Nanobody variants against a Streptomyces LysR family regulator

The target was a LysR family transcriptional regulator from Streptomyces, possibly a single domain of the full protein. The site combined a helical surface with a neighbouring loop rich in basic residues.

Target sequence: MELRSLRHFSALAETLNFRVAAEHLHLTQPALTRSIAALERELGVQLFDRDKRHVALTADGAELLERAGEVLADAERLPPPPRG

Starting nanobody (VHH): QVQLQESGGGLVQAGGSLRLSCAASERTDDIDAMGWFRQGPGKEREFAAAIYLRDGDTYYADSVKGRFTISRDNDKNTVYLQMNSLKPDDTAVYYCAANLFATEDSLYSPENVAYWGQGTQVTVSS

Backbone model:
Amino acid sequence: MELRSLRHFSALAETLNFRVAAEHLHLTQPALTRSIAALERELGVQLFDRDKRHVALTADGAELLERAGEVLADAERLPPPPRG
Amino acid sequence: QVQLQESGGGLVQAGGSLRLSCAASERTDDIDAMGWFRQGPGKEREFAAAIYLRDGDTYYADSVKGRFTISRDNDKNTVYLQMNSLKPDDTAVYYCAANLFATEDSLYSPENVAYWGQGTQVTVSS
């Protein structure tokens, strides 16, 4: 599981809107939907409800959001990668 | 990765019928909806029809309501577009489309489509 996938997930979980999250991430909406679907397949759980009216987190999604917040915060404290 | 295979396009006289098929690859669990967009000469790609795979609810552009019927097979890997009472204005390339995490509002815009087919030409002669 890559940090990029967690960032995509967190952006969607915060906004609950694929268009807005994709814009914030500088992605197309289909790229974001594919990224989230790939993450769900990798983890073997649904993170968002399959709801025709709106985007919503599942219980597993809410649990991951809490853990992702910790992981992403720790990753931001890492020093920049070495030159070249 | 999902691949979409269309078939059933061709030439038909006005008033005639065609049936398009689109088969999705075996990785269909992520797909919430499948449907069809079309692009006529000199026009933008526009929504024609969609079906929500979980419950079978269908959605149509006003221009095709009552003439087109979208359906799915039992395994939900293949969708069909039955096109009746065809008019010359229905002439277009028809693209199969698959949506992930689809809300009803997201079905109508090509910008939300996760996977496209290659397209099949439908030509309606007068």
């Amino acid at each position: 599981m890559e940090l990029r996938s967690l960032r995509h997930f967190s952006a969607l979980a915060e906004t609950l809107n694929f268009r807005v999250a994709a814009e914030h991430l500088h992605l197309t909406q289909p790229a974001l939907t594919r990224s989230i679907a790939a993450l769900e397949r990798e983890l073997g759980v649904q993170l968002f409800d399959r709801d025709k009216r709106h985007v919503a987190l599942t219980a597993d999604g809410a649990e991951l959001l809490e853990r992702a917040g910790e992981v992403l915060a720790d990753a931001e404290r890492l020093p920049p990668p070495p030159r070249g | 990765q999902v691949q979409l295979q269309e078939s059933g396009g061709g030439l038909v006289q006005a008033g005639g019928s065609l049936r398009l098929s689109c088969a999705a690859s075996e990785r269909t669990d992520d797909i919430d909806a499948m449907g069809w967009f079309r692009q006529g000469p000199g026009k933008e790609r526009e929504f024609a029809a969609a079906i929500y795979l979980r419950d079978g609810d269908t959605y149509y552009a006003d221009s095709v309501k009552g003439r087109f019927t979208i359906s799915r097979d039992n395994d939900k890997n293949t969708v069909y577009l039955q096109m009746n009472s065809l008019k010359p204005d229905d002439t277009a390339v028809y693209y199969c489309a698959a949506n992930l995490f689809a809300t009803e509002d997201s079905l109508y815009s090509p910008e939300n489509v996760a996977y496209w087919g290659q397209g099949t030409q439908v030509t309606v002669s007068s």

Residues are numbered sequentially along each chain, not by an antibody scheme. All structures and binding effects described here were computed, and none was measured.

In the starting model, the nanobody's CDR3 lay across the target's helical surface around Thr33, Arg34 and Ala37, and reached the target loop at Lys52 to His54. Acidic side chains in CDR1 paired with target Arg41 and Arg50, and others in CDR2 with target Lys52. Each variant made one swap in the incumbent, the best design up to that point, and was compared with it.

1. Asp55Gln in CDR2 was predicted to weaken binding greatly. Asp55 had formed a salt bridge with target Lys52, and with glutamine the nanobody could not be placed reliably on the target. Glutamine can make hydrogen bonds but is longer and uncharged, so the lost charge pairing was a likely cause. The starting design remained the incumbent.

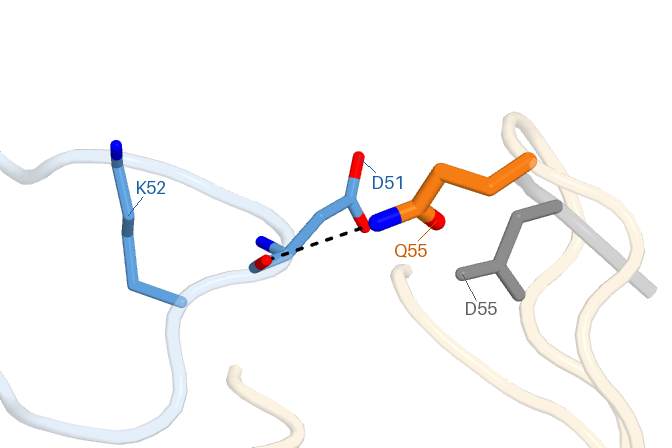
Asp55Gln beside target Asp51 and Lys52, with the old side chain in gray, the new one in orange and target residues in blue. Throughout, dashed lines are the polar contacts of just the one model drawn; only those that persist from model to model count as bonds in the text.

2. Asp30Glu in CDR1 came out ahead in the prediction. Aspartate had rested against target Ala37 and formed a salt bridge with target Arg41. Glutamate gave up the first contact, kept the bridge and added a hydrogen bond, involving backbone, with target Arg50. Its extra methylene probably let the same charge reach its partner while CDR1 sat more favorably. The swap was carried forward.

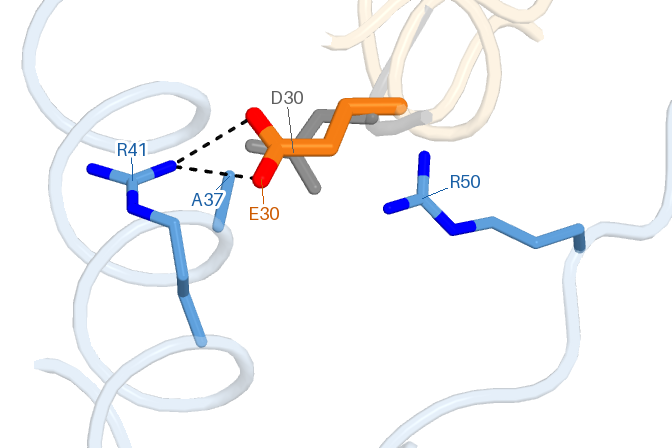
Asp30Glu with target Ala37, Arg41 and Arg50.

3. Phe101Met in CDR3 scored far below the incumbent. The phenyl ring had nestled among target Phe18, Thr33, Ile36, Ala37, Glu40 and Arg50. Methionine reached all of these except Glu40, and the hydrogen bond between binder Glu30 and target Arg50 also disappeared. A flexible hydrophobic chain seemed a poor substitute for a broad, rigid ring in this pocket.

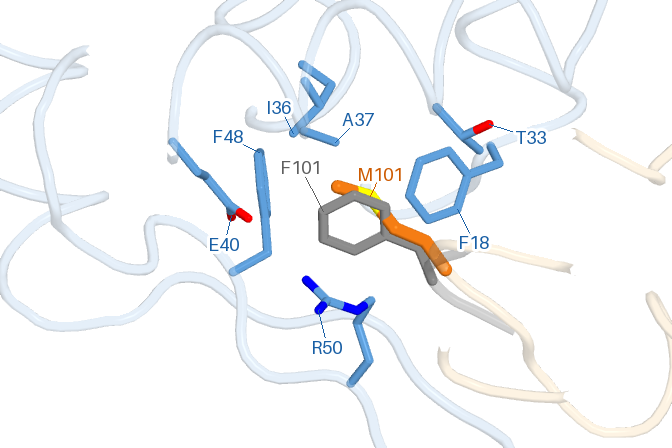
Phe101Met among target Phe18, Thr33, Ile36, Ala37, Glu40, Phe48 and Arg50.

4. With Arg54Ser in CDR2, the design fell far behind in the prediction. Binder Arg54 had lain against target Arg50 despite their shared positive charge, and the serine variant had no dependable binding pose. Arginines can stack through their flat guanidinium groups, and such packing, beyond the reach of serine, may have outweighed the repulsion.

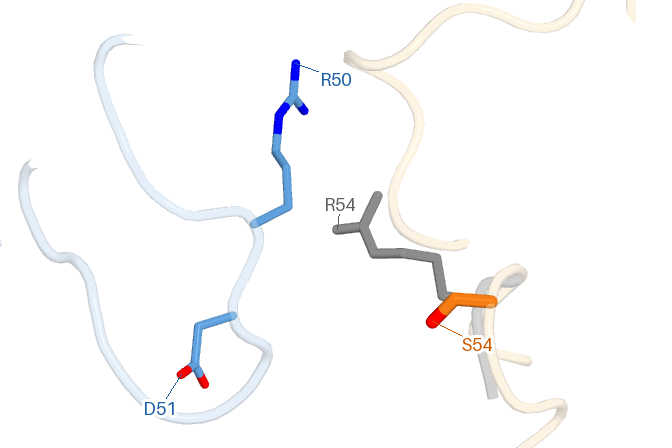
Arg54Ser, laid onto the earlier design's pose, near target Arg50 and Asp51.

5. Arg54Glu was predicted to weaken binding by a wide margin. Although opposite in charge to target Arg50, glutamate made no lasting contact to replace the arginine's packing, and binder Glu30 lost its hydrogen bond to that same target residue. Nearby target Asp51 may have made the spot less welcoming to an acid than it looked.

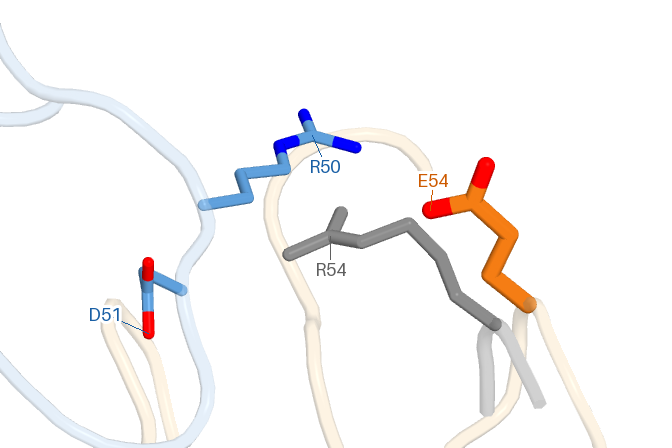
Arg54Glu alongside target Arg50 and Asp51.

6. Asn112Thr in CDR3 scored about level with the incumbent and was not adopted. Asparagine had hydrogen-bonded to target Gln29, whereas threonine only grazed target Gln29 and Pro30. The hydrogen bond therefore appeared to be worth little, as is common for polar groups that can bond to water instead.

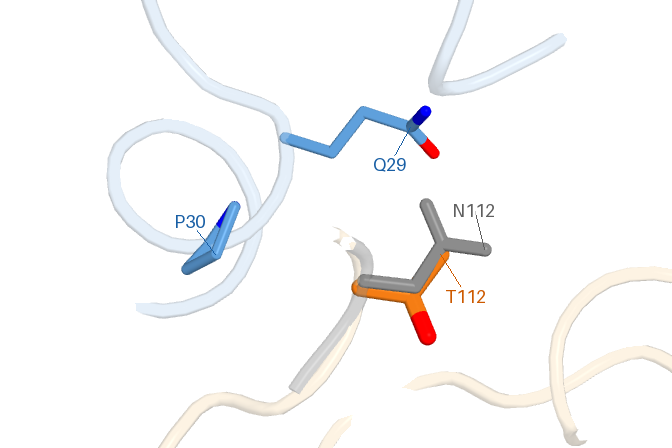
Asn112Thr next to target Gln29 and Pro30.

7. The CDR2 swap Arg54Tyr came out far behind in the prediction. Where arginine had packed against target Arg50, tyrosine left the complex without a trustworthy arrangement. Small, acidic and aromatic replacements had now all fared badly, which suggested that the position relied on arginine's particular combination of reach, shape and charge.

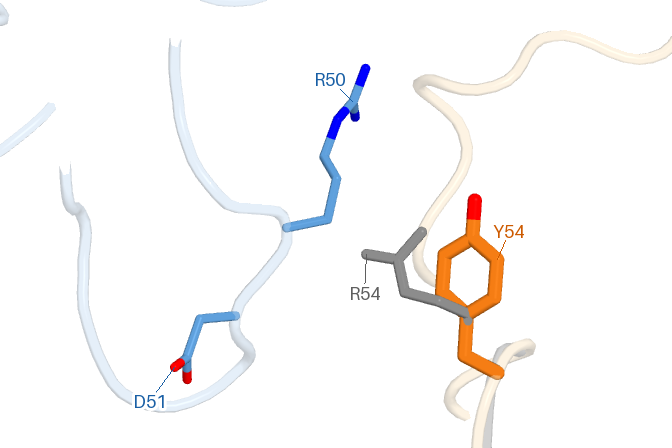
Arg54Tyr, superimposed on the earlier design's pose, with target Arg50 and Asp51.

8. Asn112Phe in CDR3 was predicted to strengthen binding. The hydrogen bond to target Gln29 gave way to packing against target Phe18, Gln29 and Thr33. Binder Phe101 also touched target Phe18 and Thr33, so the new ring plausibly widened an existing hydrophobic patch on the helices. This variant, carrying Glu30 and Phe112, became the incumbent.

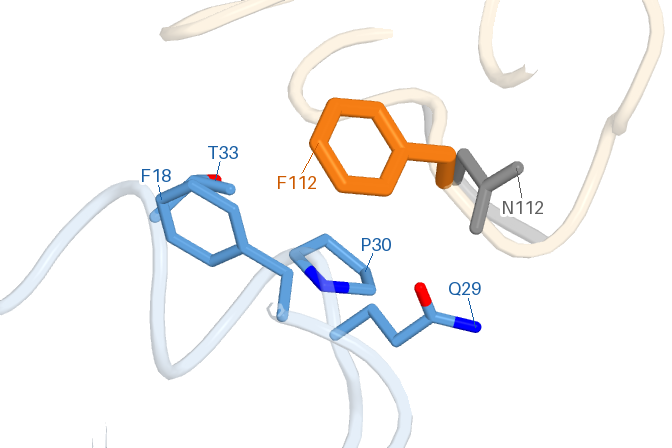
Asn112Phe with target Phe18, Gln29, Pro30 and Thr33.

9. Arg27Asp in CDR1 scored below the incumbent. Binder Arg27 had packed against target Arg41, bringing like charges close together. Aspartate removed that repulsion but found no stable partner on the target. It was probably too short to turn the charge reversal into a salt bridge, leaving the lost packing uncompensated.

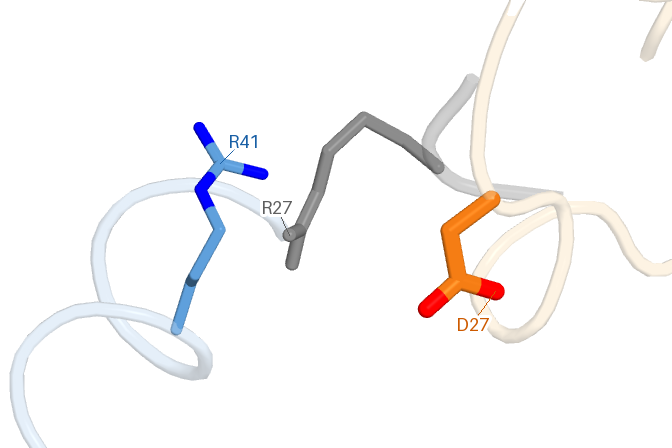
Arg27Asp near target Arg41.

10. For Phe101Leu in CDR3, the prediction was much weaker binding. The ring had bridged the target's helical surface and its loop residue Arg50, and with leucine no convincing pose emerged. Together with the methionine result, this implied that hydrophobicity alone was insufficient and that the pocket favored the size and flatness of phenylalanine.

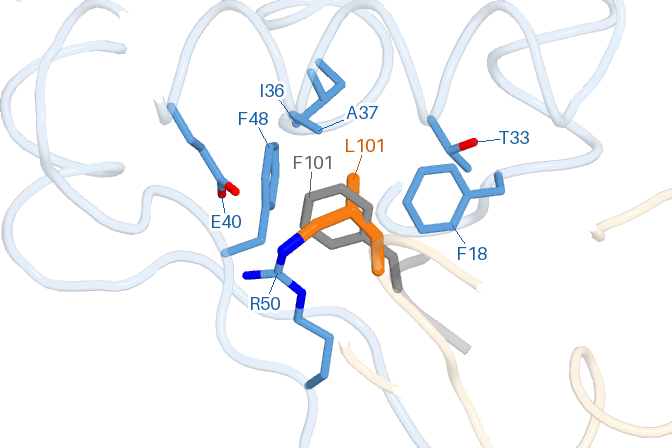
Phe101Leu amid target Phe18, Thr33, Ile36, Ala37, Glu40, Phe48 and Arg50.

11. Asp32Phe in CDR1 put the design far behind in the prediction. Asp32 had formed a salt bridge with target Arg50, and the variant's position on the target was uncertain. Either the missing negative charge or the bulk of the ring could have been responsible, since the swap changed both at once.

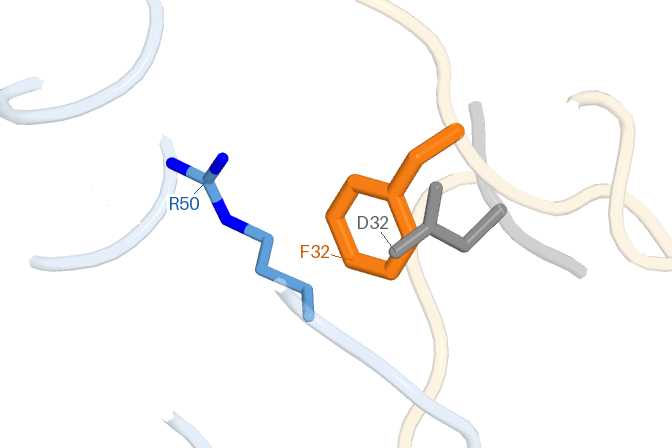
Asp32Phe beside target Arg50.

12. Thr103Asn in CDR3 scored far below the incumbent. Threonine had fitted against Lys52, Arg53 and His54 in the target loop, and asparagine held the first two but lost the histidine. Threonine's methyl group and branched shape may have suited this loop better than a more polar amide, although the contact change was modest for so large a drop.

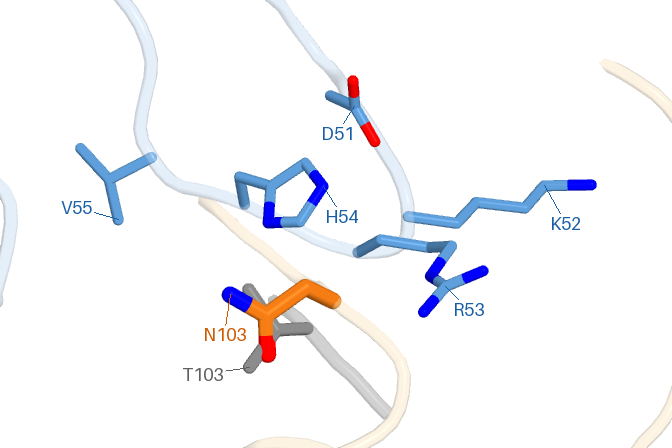
Thr103Asn along target Asp51, Lys52, Arg53, His54 and Val55.

13. Phe112Leu in CDR3 was predicted to weaken binding sharply. Leucine still touched target Gln29 but no longer met target Phe18 or Thr33. Elsewhere, binder Thr103 came away from target Arg53 and His54. The smaller side chain apparently failed to span the helical patch, and the effect may have spread along CDR3.

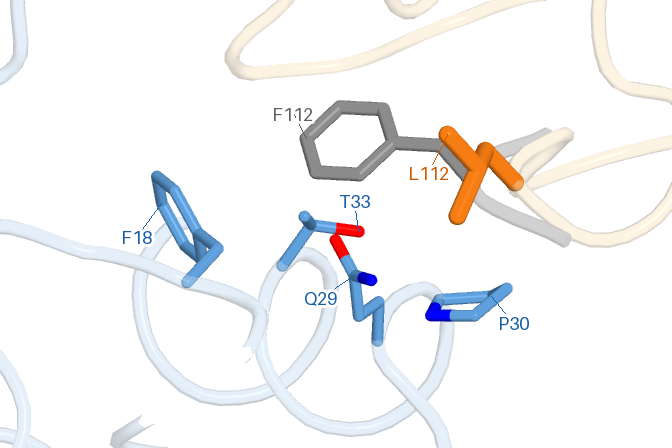
Phe112Leu near target Phe18, Gln29, Pro30 and Thr33.

14. Glu30Asp, which restored the starting residue in CDR1, came out behind in the prediction. Aspartate preserved the salt bridge with target Arg41 but lost both the packing against it and the hydrogen bond with target Arg50. Glutamate's extra length thus still seemed useful with binder Phe112 present, and Glu30 stayed.

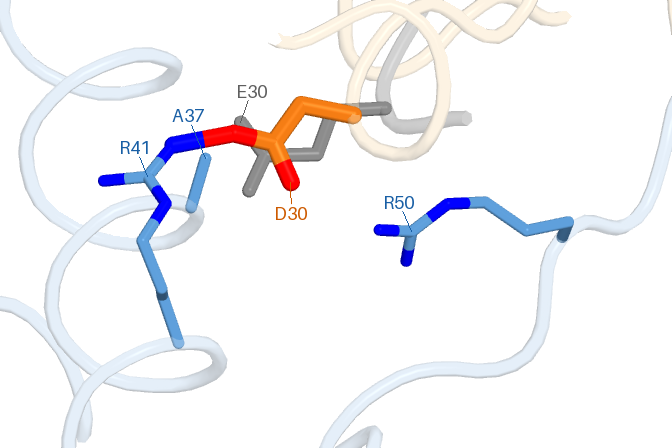
Glu30Asp alongside target Ala37, Arg41 and Arg50.

15. With Ala102Asn in CDR3, the design scored far below the incumbent. Alanine had only brushed target Asp51 and Lys52, yet the variant lacked a well-defined pose. Those light contacts did not explain the result. One possibility was that a larger, polar side chain had too little room between binder Phe101, binder Thr103 and the target loop.

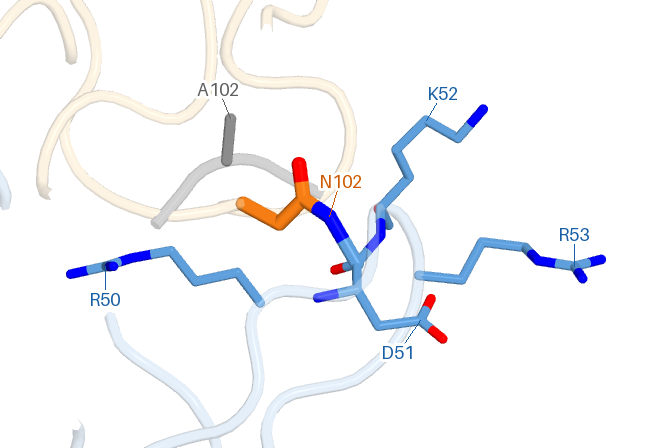
Ala102Asn next to target Arg50, Asp51, Lys52 and Arg53.

16. Phe112Trp in CDR3 was predicted to weaken binding greatly. Tryptophan retained contact with target Phe18 and Gln29 but not Thr33, and binder Thr103 separated from target Arg53 and His54. Leucine had incurred these same losses, which pointed to a close fit for phenylalanine that neither a smaller hydrophobe nor a larger ring reproduced.

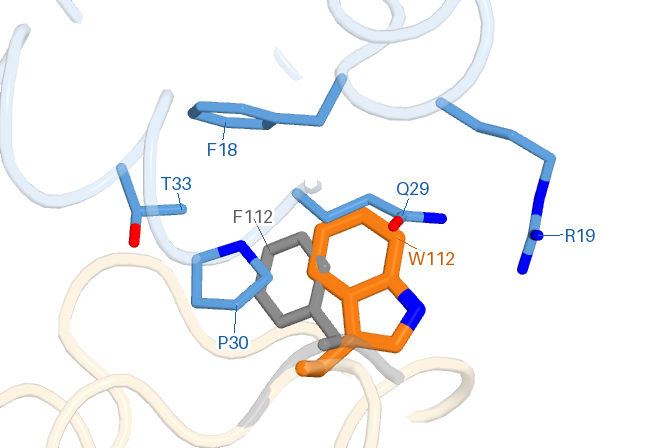
Phe112Trp with target Phe18, Arg19, Gln29, Pro30 and Thr33.

17. Tyr59Phe in CDR2 came out far behind in the prediction. Tyrosine had made glancing contact with target Lys52, while phenylalanine had no persistent contact with the target. So small a change did not account for the size of the drop. The missing hydroxyl may have helped organize the polar groups around that lysine.

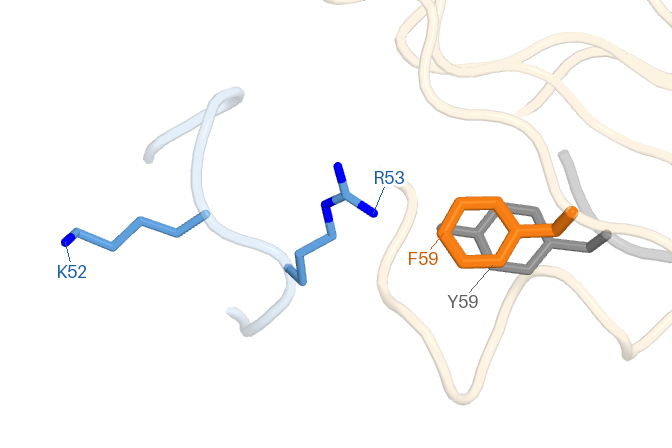
Tyr59Phe beside target Lys52 and Arg53.

The best design overall was variant 8, which carried Asp30Glu and Asn112Phe. It scored far above the starting nanobody, and its interface was predicted with confidence.

Final sequence: QVQLQESGGGLVQAGGSLRLSCAASERTDEIDAMGWFRQGPGKEREFAAAIYLRDGDTYYADSVKGRFTISRDNDKNTVYLQMNSLKPDDTAVYYCAANLFATEDSLYSPEFVAYWGQGTQVTVSS

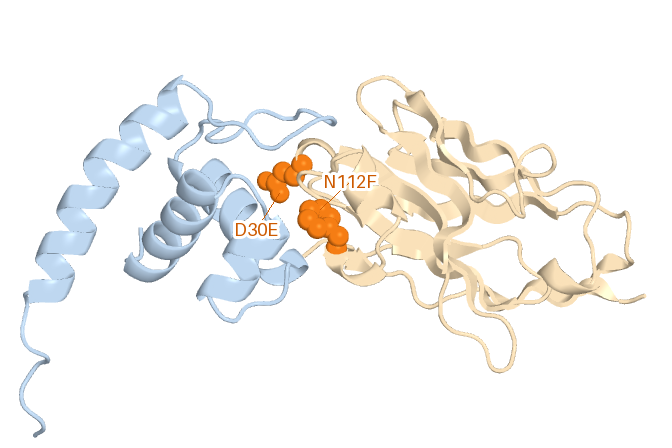
The whole final complex, with the target in pale blue, the binder in pale orange and the side chains that differ from the start as orange spheres.

On the target's helices, the predictions favored phenylalanine at binder positions 101 and 112, both against target Phe18 and Thr33. Shape appeared to matter as well as hydrophobicity, since methionine or leucine at 101 and leucine or tryptophan at 112 all scored far lower. Binder Leu100, Ala114 and Tyr115 engaged target Arg34 but were never varied.

Around the target's basic residues, the predictions favored well-placed acids on the binder: Glu30 for target Arg41, Asp32 for target Arg50 and Asp55 for target Lys52. Binder Tyr52, Asp57 and Glu104 also held that lysine, though they went untested. Along the target loop, the preferred binder residues were a small Ala102, a branched Thr103 and a hydroxyl-bearing Tyr59, each judged against a single alternative.

The predictions did not favor adding acids simply because the site was basic. Binder Arg27 and Arg54 packed against target arginines, and reversing either charge lost the contact without gaining a salt bridge. By these predictions, the changes to avoid were replacing those arginines, neutralizing the paired acids and reshaping either phenylalanine.